# Side-chain replacements in a minibinder for an ancillary SecYEG translocon subunit

The target is an ancillary subunit of the SecYEG translocon from Aquisalimonas, possibly a single domain of the full protein. Its site is largely helical and offers both nonpolar patches and charged side chains.

Target sequence: MSDEEQVEKLREWWQEHGRAVIAGIIIAVGGVIGWQQWGAYQDRQAEAASATYMQFVEARDTGADADTVVRRGQRVLDDFGSSTYAAMAGMQLATYQAQQDAADDAVDTLQWVIDNAADKPFRDLARLRLAQIHYGHDRLDDALAVLEDAEDGPYEGRYEELRGDIHAARGDREEARTAYRNALDADAVSGMRRTLIELKLNEMGGEASA

Starting binder, a three-helix design of 74 residues: SSSSGLSEEELKKVFTVMANVFSIIKEIRDDGDEDDEEDKEKVRELIALITFLALAVANGDEDEVELALRMLSN

All structures and binding effects described here come from computation, not experiment.

At the start, the binder's first helix lies against the target's Ile22, Ile26 and Val29, its second crosses the target's Tyr53, Tyr85 and Met88, and its third reaches the target's Phe122, Leu125 and several arginines. Every replacement is in the binder, and each mutant is built from and compared with the incumbent, the best design so far.

## Asp61Leu

Asp61, in the loop before the binder's third helix, forms a salt bridge with the target's Arg129. Leucine here is predicted to be harmful. It finds no lasting partner, and the binder shifts. A hydrocarbon side chain cannot balance arginine's charge, so the lost bridge is the likely cost.

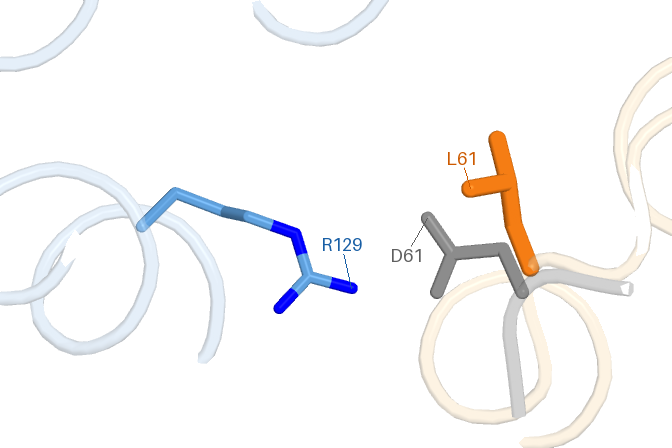
Asp61Leu beside the target's Arg129, with the old side chain gray, the new one orange and target residues blue, as in all close-ups. These views use one predicted model apiece and draw its polar contacts as dashes; only those that persist from model to model count as bonds in the text.

## Ser2Pro + Glu8Pro + Phe22Gln + Thr51Glu

Ser2 has no steady contact, Glu8 grazes the target's Arg11 and Gln15, Phe22 rests on its Val29, and Thr51 brushes its Met54 and Val57. The set is predicted to be harmless but no improvement, so the incumbent stays. Pro2 makes a backbone hydrogen bond to the target's Arg19, Pro8 touches nothing, and Gln22 meets the target's Ile33. Glu51 pairs with the target's Arg60 but also approaches the target's Asp61, so attraction and repulsion may cancel.

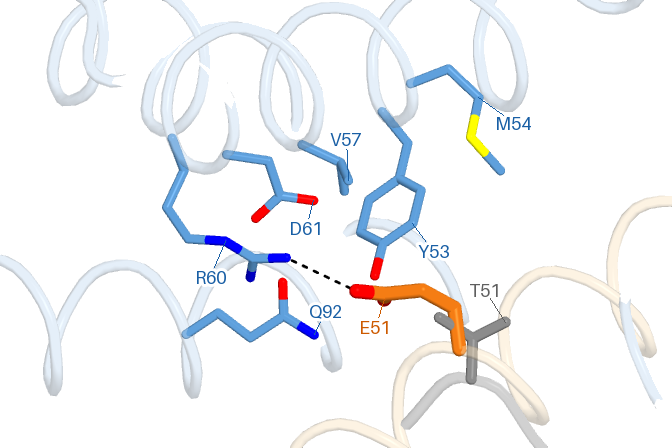
Thr51Glu among the target's Met54, Val57, Arg60 and Asp61.

## Ala48Met

Ala48, in the second helix, sits against the target's Tyr53 and Tyr85. The mutant scores below the incumbent. Methionine keeps both tyrosines and adds the target's Met54 and Met88, but more contact need not mean a better fit. A long side chain probably crowds a place where the helix lies close to the target.

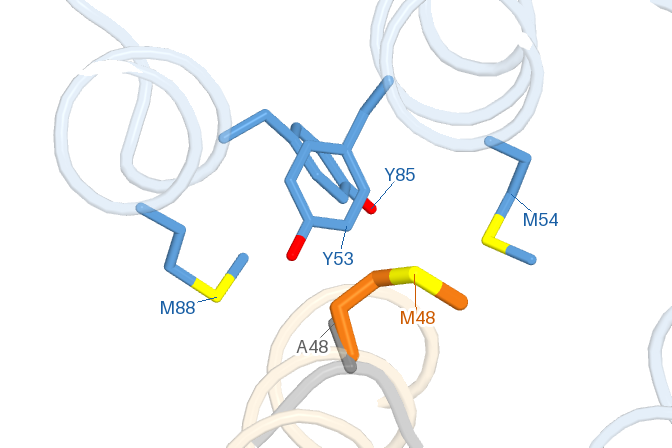
Ala48Met with the target's Tyr53, Met54, Tyr85 and Met88.

## Arg44Gln + Ile47Phe + Asp63Glu + Glu66Tyr

Arg44 touches the target's Ser50, Ile47 its Ile33, and Glu66, lightly, its Tyr155. Asp63 bridges the target's Arg129 and Arg158, lies against its Leu125 and hydrogen-bonds to its Tyr155 through the backbone. Together these replacements are predicted to be very harmful. No reliable binding pose emerges, so there are no contacts from which to assign blame.

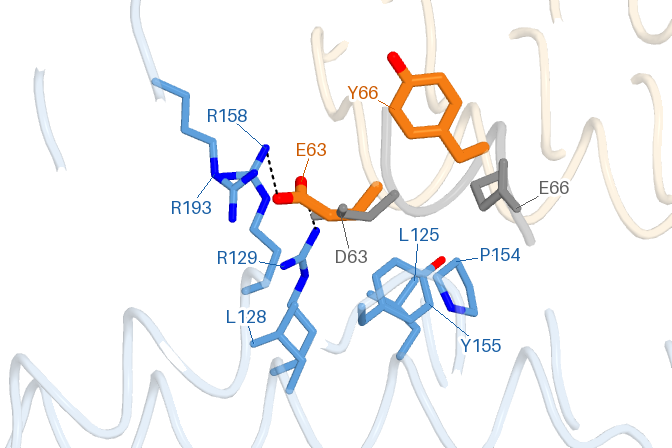
Asp63Glu and Glu66Tyr near the target's Arg129, Tyr155 and Arg158.

## Val14Ser

Val14, in the first helix, only skims the target's Ile22 and Ile26. Even so, serine scores below the incumbent. It has no steady contact, the binder moves, and Glu45 loses its hydrogen bond to the target's Thr84. Valine may support the helix or its nonpolar face, though the contacts do not settle this.

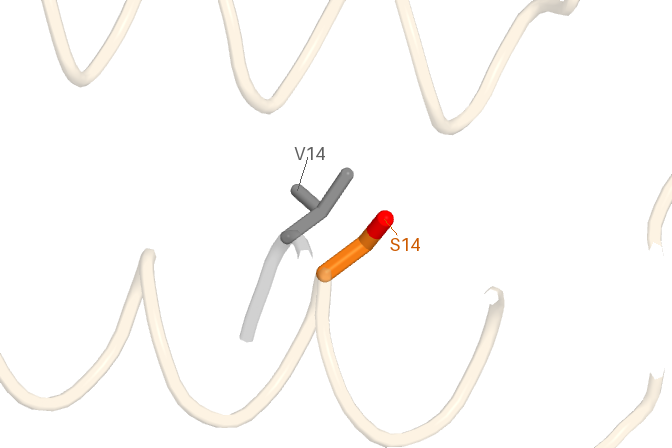
Val14Ser, with the old binder superposed on the new pose and no target residue near enough to draw.

## Glu8Asp + Ile47Val + Glu62Gly + Asp63Arg

Glu8 lies at the margin, and Ile47 meets the target's Ile33. Glu62 pairs with the target's Arg193, and Asp63 with its Arg129 and Arg158. This mutant scores far below the incumbent and yields no trustworthy pose. Removing two acids and placing a positive charge among arginines is a plausible cause, although no replacement is tested alone.

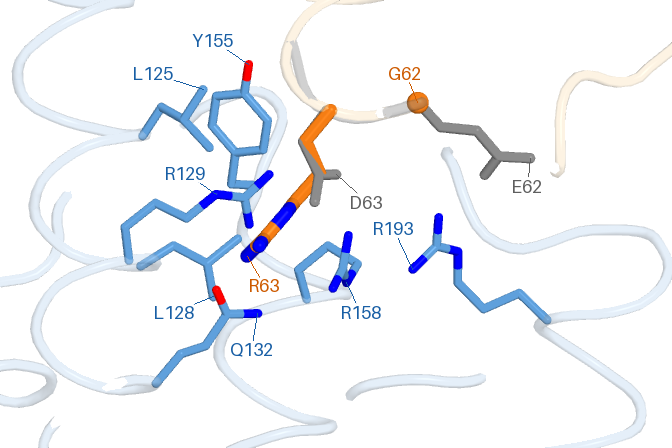
Asp63Arg and Glu62Gly, laid onto the earlier design's pose, near the target's Arg129, Arg158 and Arg193.

## Glu8Gln + Leu11Phe + Ile50Asp + Leu67Met

Beside the peripheral Glu8, Leu11 touches the target's Ile22. Ile50 rests on the target's Ile26, and Leu67 on its Pro121, Phe122 and Leu125. The combination is predicted to be harmful. In a shifted pose, Gln8 grazes the target's Val7, Phe11 meets its Trp14, and Met67 keeps leucine's partners. Asp50 loses contact, making it a suspect, since a carboxylate suits a nonpolar surface poorly.

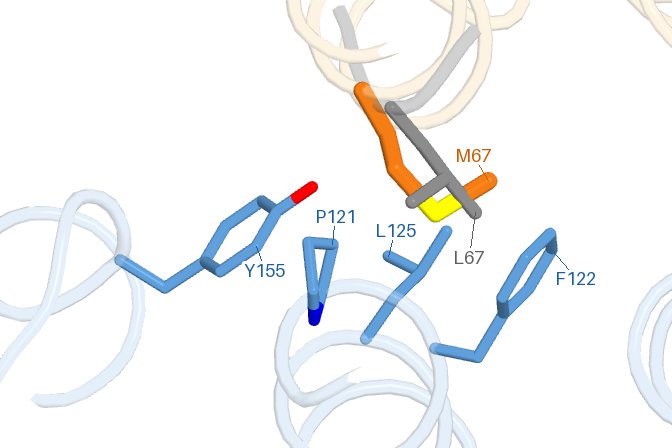
Leu67Met against the target's Pro121, Phe122 and Leu125.

## Ala48Leu + Ile50Asn

Ala48 faces the target's Tyr53 and Tyr85, while Ile50 covers its Ile26. The pair scores below the incumbent. Leu48 still meets both tyrosines, and Asn50 hydrogen-bonds to the backbone of the target's Ile26. Crowding at position 48, the loss of nonpolar packing at position 50, or both could be responsible.

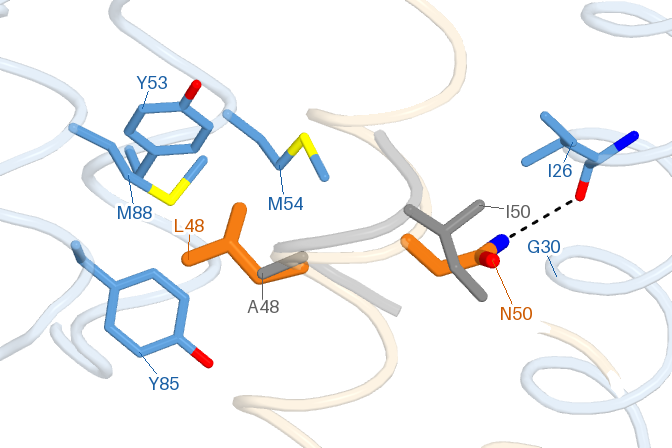
Ala48Leu and Ile50Asn with the target's Ile26, Tyr53 and Tyr85.

## Leu55Phe + Val57Ala

Late in the second helix, Leu55 lightly touches the target's Val57, Asp61 and Gln92, and the binder's own Val57 brushes the target's Arg19. The change is predicted to be harmful. Phe55 leans on the target's Arg60, Ala57 makes no steady contact, and the shifted pose brings Glu37 near the target's Glu47. The larger ring may displace the helix, but the two replacements cannot be separated.

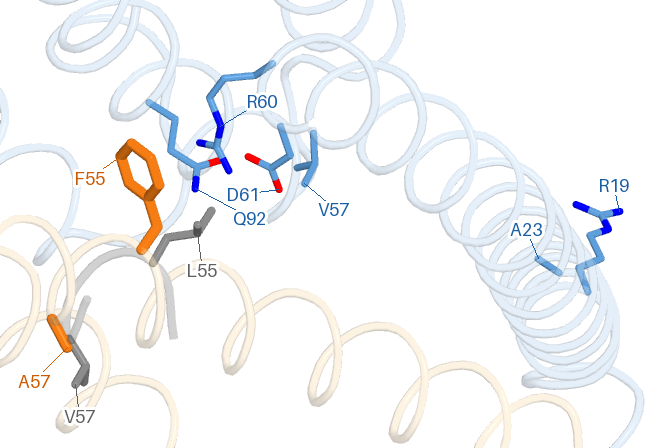
Leu55Phe and Val57Ala near the target's Arg19, Val57, Arg60 and Gln92.

## Ala48Val

Valine adds just two methyl groups to the alanine lying against the target's Tyr53 and Tyr85. It scores far below the incumbent, with no dependable pose. Valine branches right beside the backbone and is less at home in a helix, so it probably tolerates tight quarters even less well than flexible methionine. Every larger residue tried here belongs to a poorer mutant.

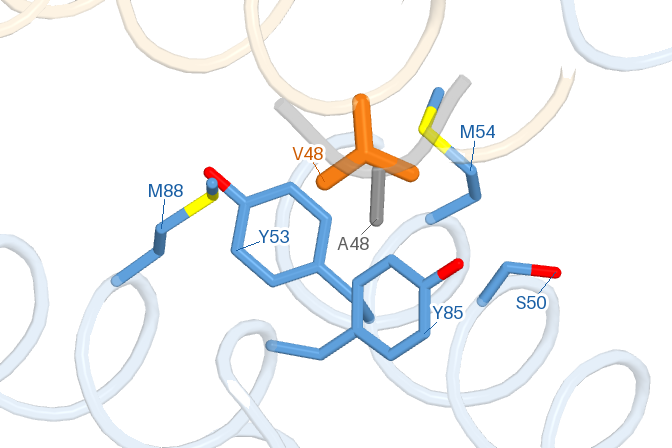
Ala48Val beside the target's Tyr53, Tyr85 and Met88.

## Asp63Glu

This replacement, now alone, lengthens the acid that bridges the target's Arg129 and Arg158. It is predicted to be harmless, with no real gain, and is not kept. Glu63 preserves both salt bridges and the backbone hydrogen bond to the target's Tyr155. Charge seems to matter more than length, and this replacement by itself does not explain the earlier mutant that contained it and lost its pose.

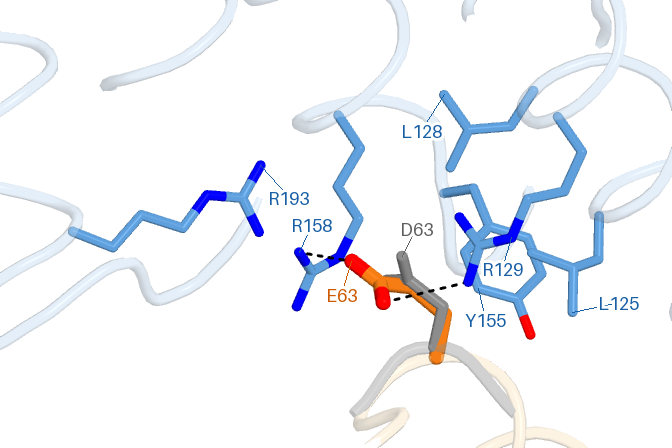
Asp63Glu with the target's Arg129, Tyr155 and Arg158.

## Glu45Met

Glu45, in the second helix, hydrogen-bonds to the target's Thr84 and, through the backbone, to its Tyr85. Methionine scores far above the incumbent and is carried forward. It packs against both residues, and the pose adjusts so that Arg44 reaches the target's Glu47 and Glu37 approaches its Asp43. Burying a carboxylate means stripping away water, a cost the hydrogen bond may not have repaid. Methionine covers the same surface without that penalty.

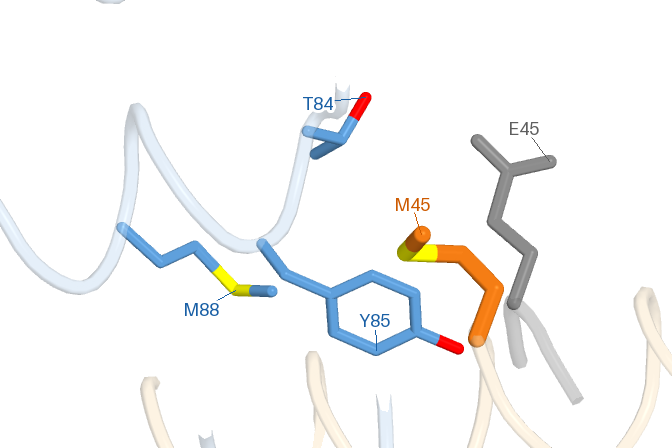
Glu45Met against the target's Thr84, Tyr85 and Met88.

## Glu8Asp + Phe15His + Glu37Arg + Asp61Glu

In the new incumbent, Glu8 grazes the target's Leu10 and Phe15 rests on its Val21. Glu37 sits by the like-charged Asp43 of the target, and the binder's Asp61 pairs with the target's Arg129. The mutant is predicted to be harmful. Asp8 and His15 lose contact, Arg37 touches the target's Asp43 without a salt bridge, and Glu61 turns to its Thr95, leaving Arg129 to the binder's Glu64. The losses may outweigh any relief of repulsion.

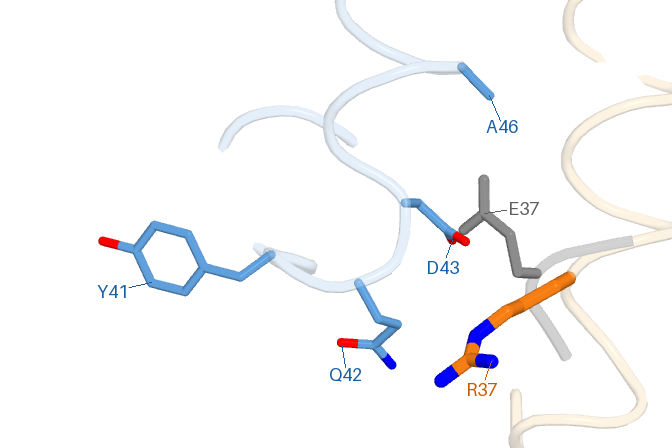
Glu37Arg near the target's Tyr41, Gln42, Asp43 and Ala46.

## Glu37Pro + Lys40Arg

Early in the second helix, Glu37 remains close to the target's Asp43, and Lys40 has no steady partner. The pair is predicted to be helpful and joins the incumbent. Pro37 rests on the target's Asp43, and in the adjusted pose both Arg40 and Arg44 form salt bridges to it. Exchanging repulsion for attraction is the likely benefit, and proline is often tolerated at a helix start, but the credit belongs to the pair.

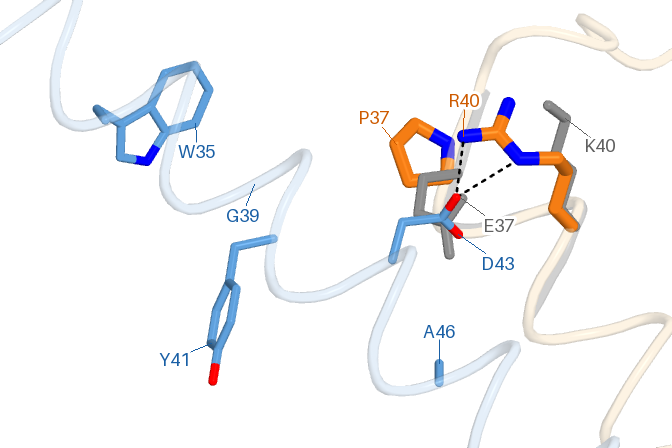
Glu37Pro and Lys40Arg around the target's Asp43.

## Ser73Thr

Ser73, near the binder's C terminus, has no steady contact with the target. Threonine is predicted to be harmless and no better, so serine stays. The new side chain is equally unengaged, which probably explains the unchanged result.

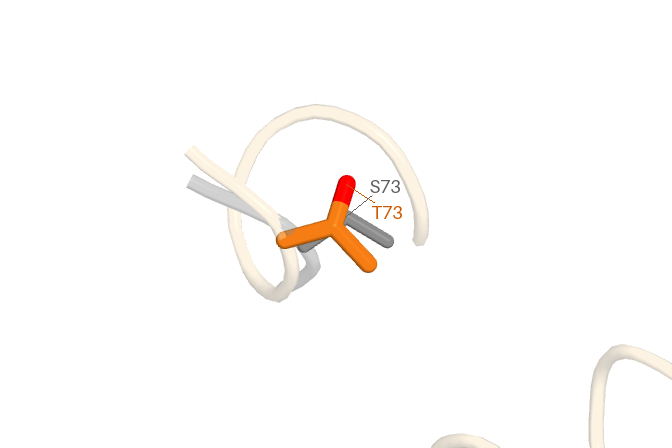
Ser73Thr, with no target residue close enough to draw.

## Phe52His

Phe52, in the second helix, lies against the target's Met88 and Gln92. Histidine scores below the incumbent. It keeps both partners and even hydrogen-bonds to Gln92, while Asp63 loses its backbone bond to the target's Tyr155. The smaller, polar ring probably covers the target's methionine less well than a phenyl ring does.

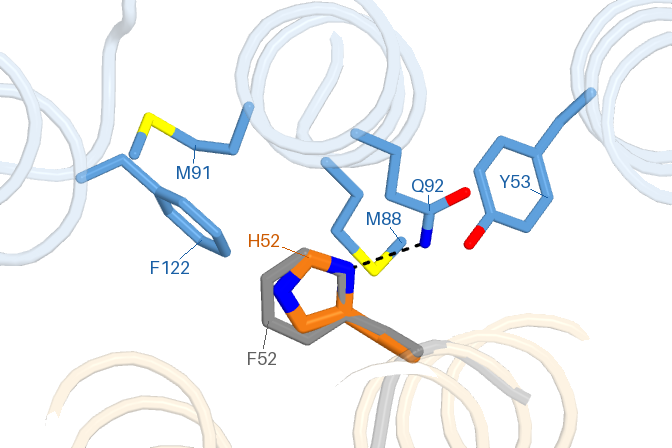
Phe52His, with the old binder superposed on the new pose, near the target's Met88, Gln92 and Phe122.

## Val21Ser + Leu55Asn + Asn59Met + Glu64Thr

Val21 has no steady target contact, Leu55 rests on the target's Val57, and Asn59 brushes its Arg60. Glu64 skims the target's Met91, Thr95, Leu125 and Arg129. This mutant scores above the incumbent and takes its place. Ser21 remains unengaged, while the others make only glancing contacts with the target: Asn55 around Val57 and Arg60, Met59 at Thr95 and Gln99, and Thr64 at Leu125 and Arg129. Phe52 regains contact with the target's Phe122, which may help, but the contacts offer no clear explanation.

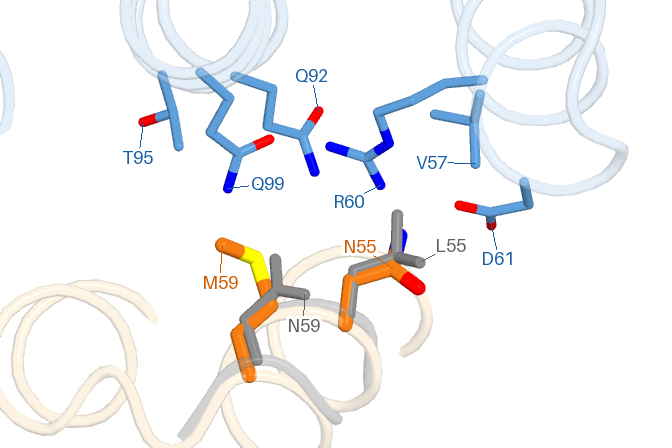
Leu55Asn and Asn59Met near the target's Val57, Arg60, Thr95 and Gln99.

## Arg44Tyr + Asn55Ser + Glu62Phe + Asp63His

Asn55 makes only light contacts, but Arg44 pairs with the target's Asp43, Glu62 with its Arg193, and Asp63 with its Arg129 and Arg158. The set is predicted to be very harmful. Tyr44 touches the target's Glu47 and Ser50, Ser55 hydrogen-bonds to its Arg60, and Phe62 and His63 meet its Arg158, the histidine through a hydrogen bond. The salt bridges of the replaced residues are all gone, which probably accounts for much of the loss.

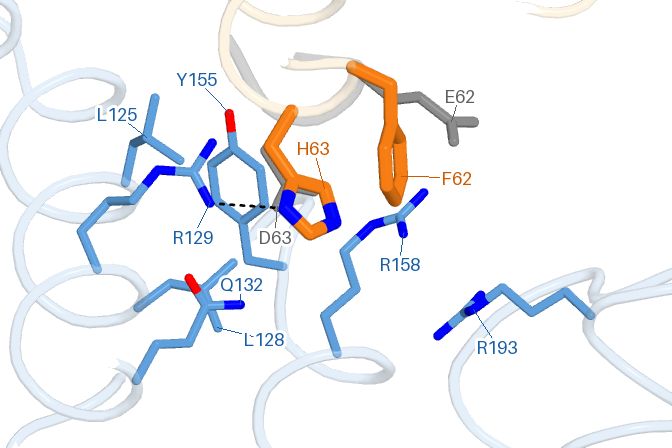
Asp63His and Glu62Phe among the target's Arg129, Arg158 and Arg193.

## The final design

The best design carries Val21Ser + Glu37Pro + Lys40Arg + Glu45Met + Leu55Asn + Asn59Met + Glu64Thr. It scores far above the start, and its interface is modelled with confidence.

Final binder sequence: SSSSGLSEEELKKVFTVMANSFSIIKEIRDDGDEDDPEDREKVRMLIALITFLANAVAMGDEDTVELALRMLSN

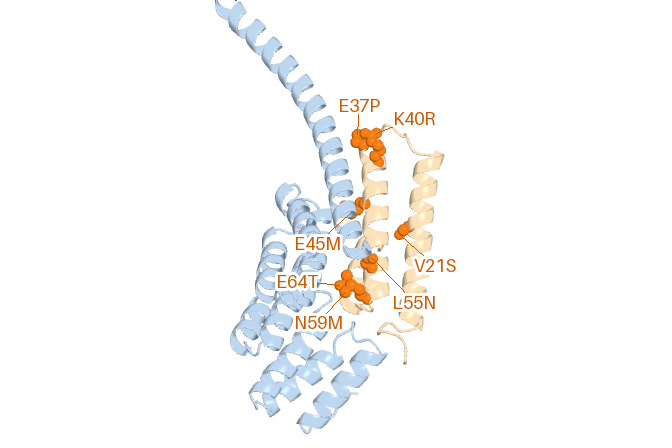
The final complex, with the target pale blue, the binder pale orange and side chains that differ from the start as orange spheres.

## What this target wants from a binder

The predictions favor a nonpolar center on the binder's second helix. Methionine at position 45 covers the target's Thr84 and Tyr85, alanine at 48 fits against its Tyr53 and Tyr85, and Leu49 and Phe52 meet its Met88. On the third helix, Leu67 and Met71 extend this packing over the target's Phe122.

Complementary charges flank that center. The predictions favor arginines at binder positions 40 and 44, with proline at 37, by the target's Asp43. They also favor acids at binder positions 61 to 63, facing the target's Arg129, Arg158 and Arg193, with either aspartate or glutamate serving at 63.

They disfavor enlarging Ala48, putting polar residues in place of Val14 or Phe52, and removing the acid at 61. On the less direct evidence of combined replacements, it also seems best to avoid a polar residue at 50, an acid at 37, and the loss of negative charge at 62 and 63.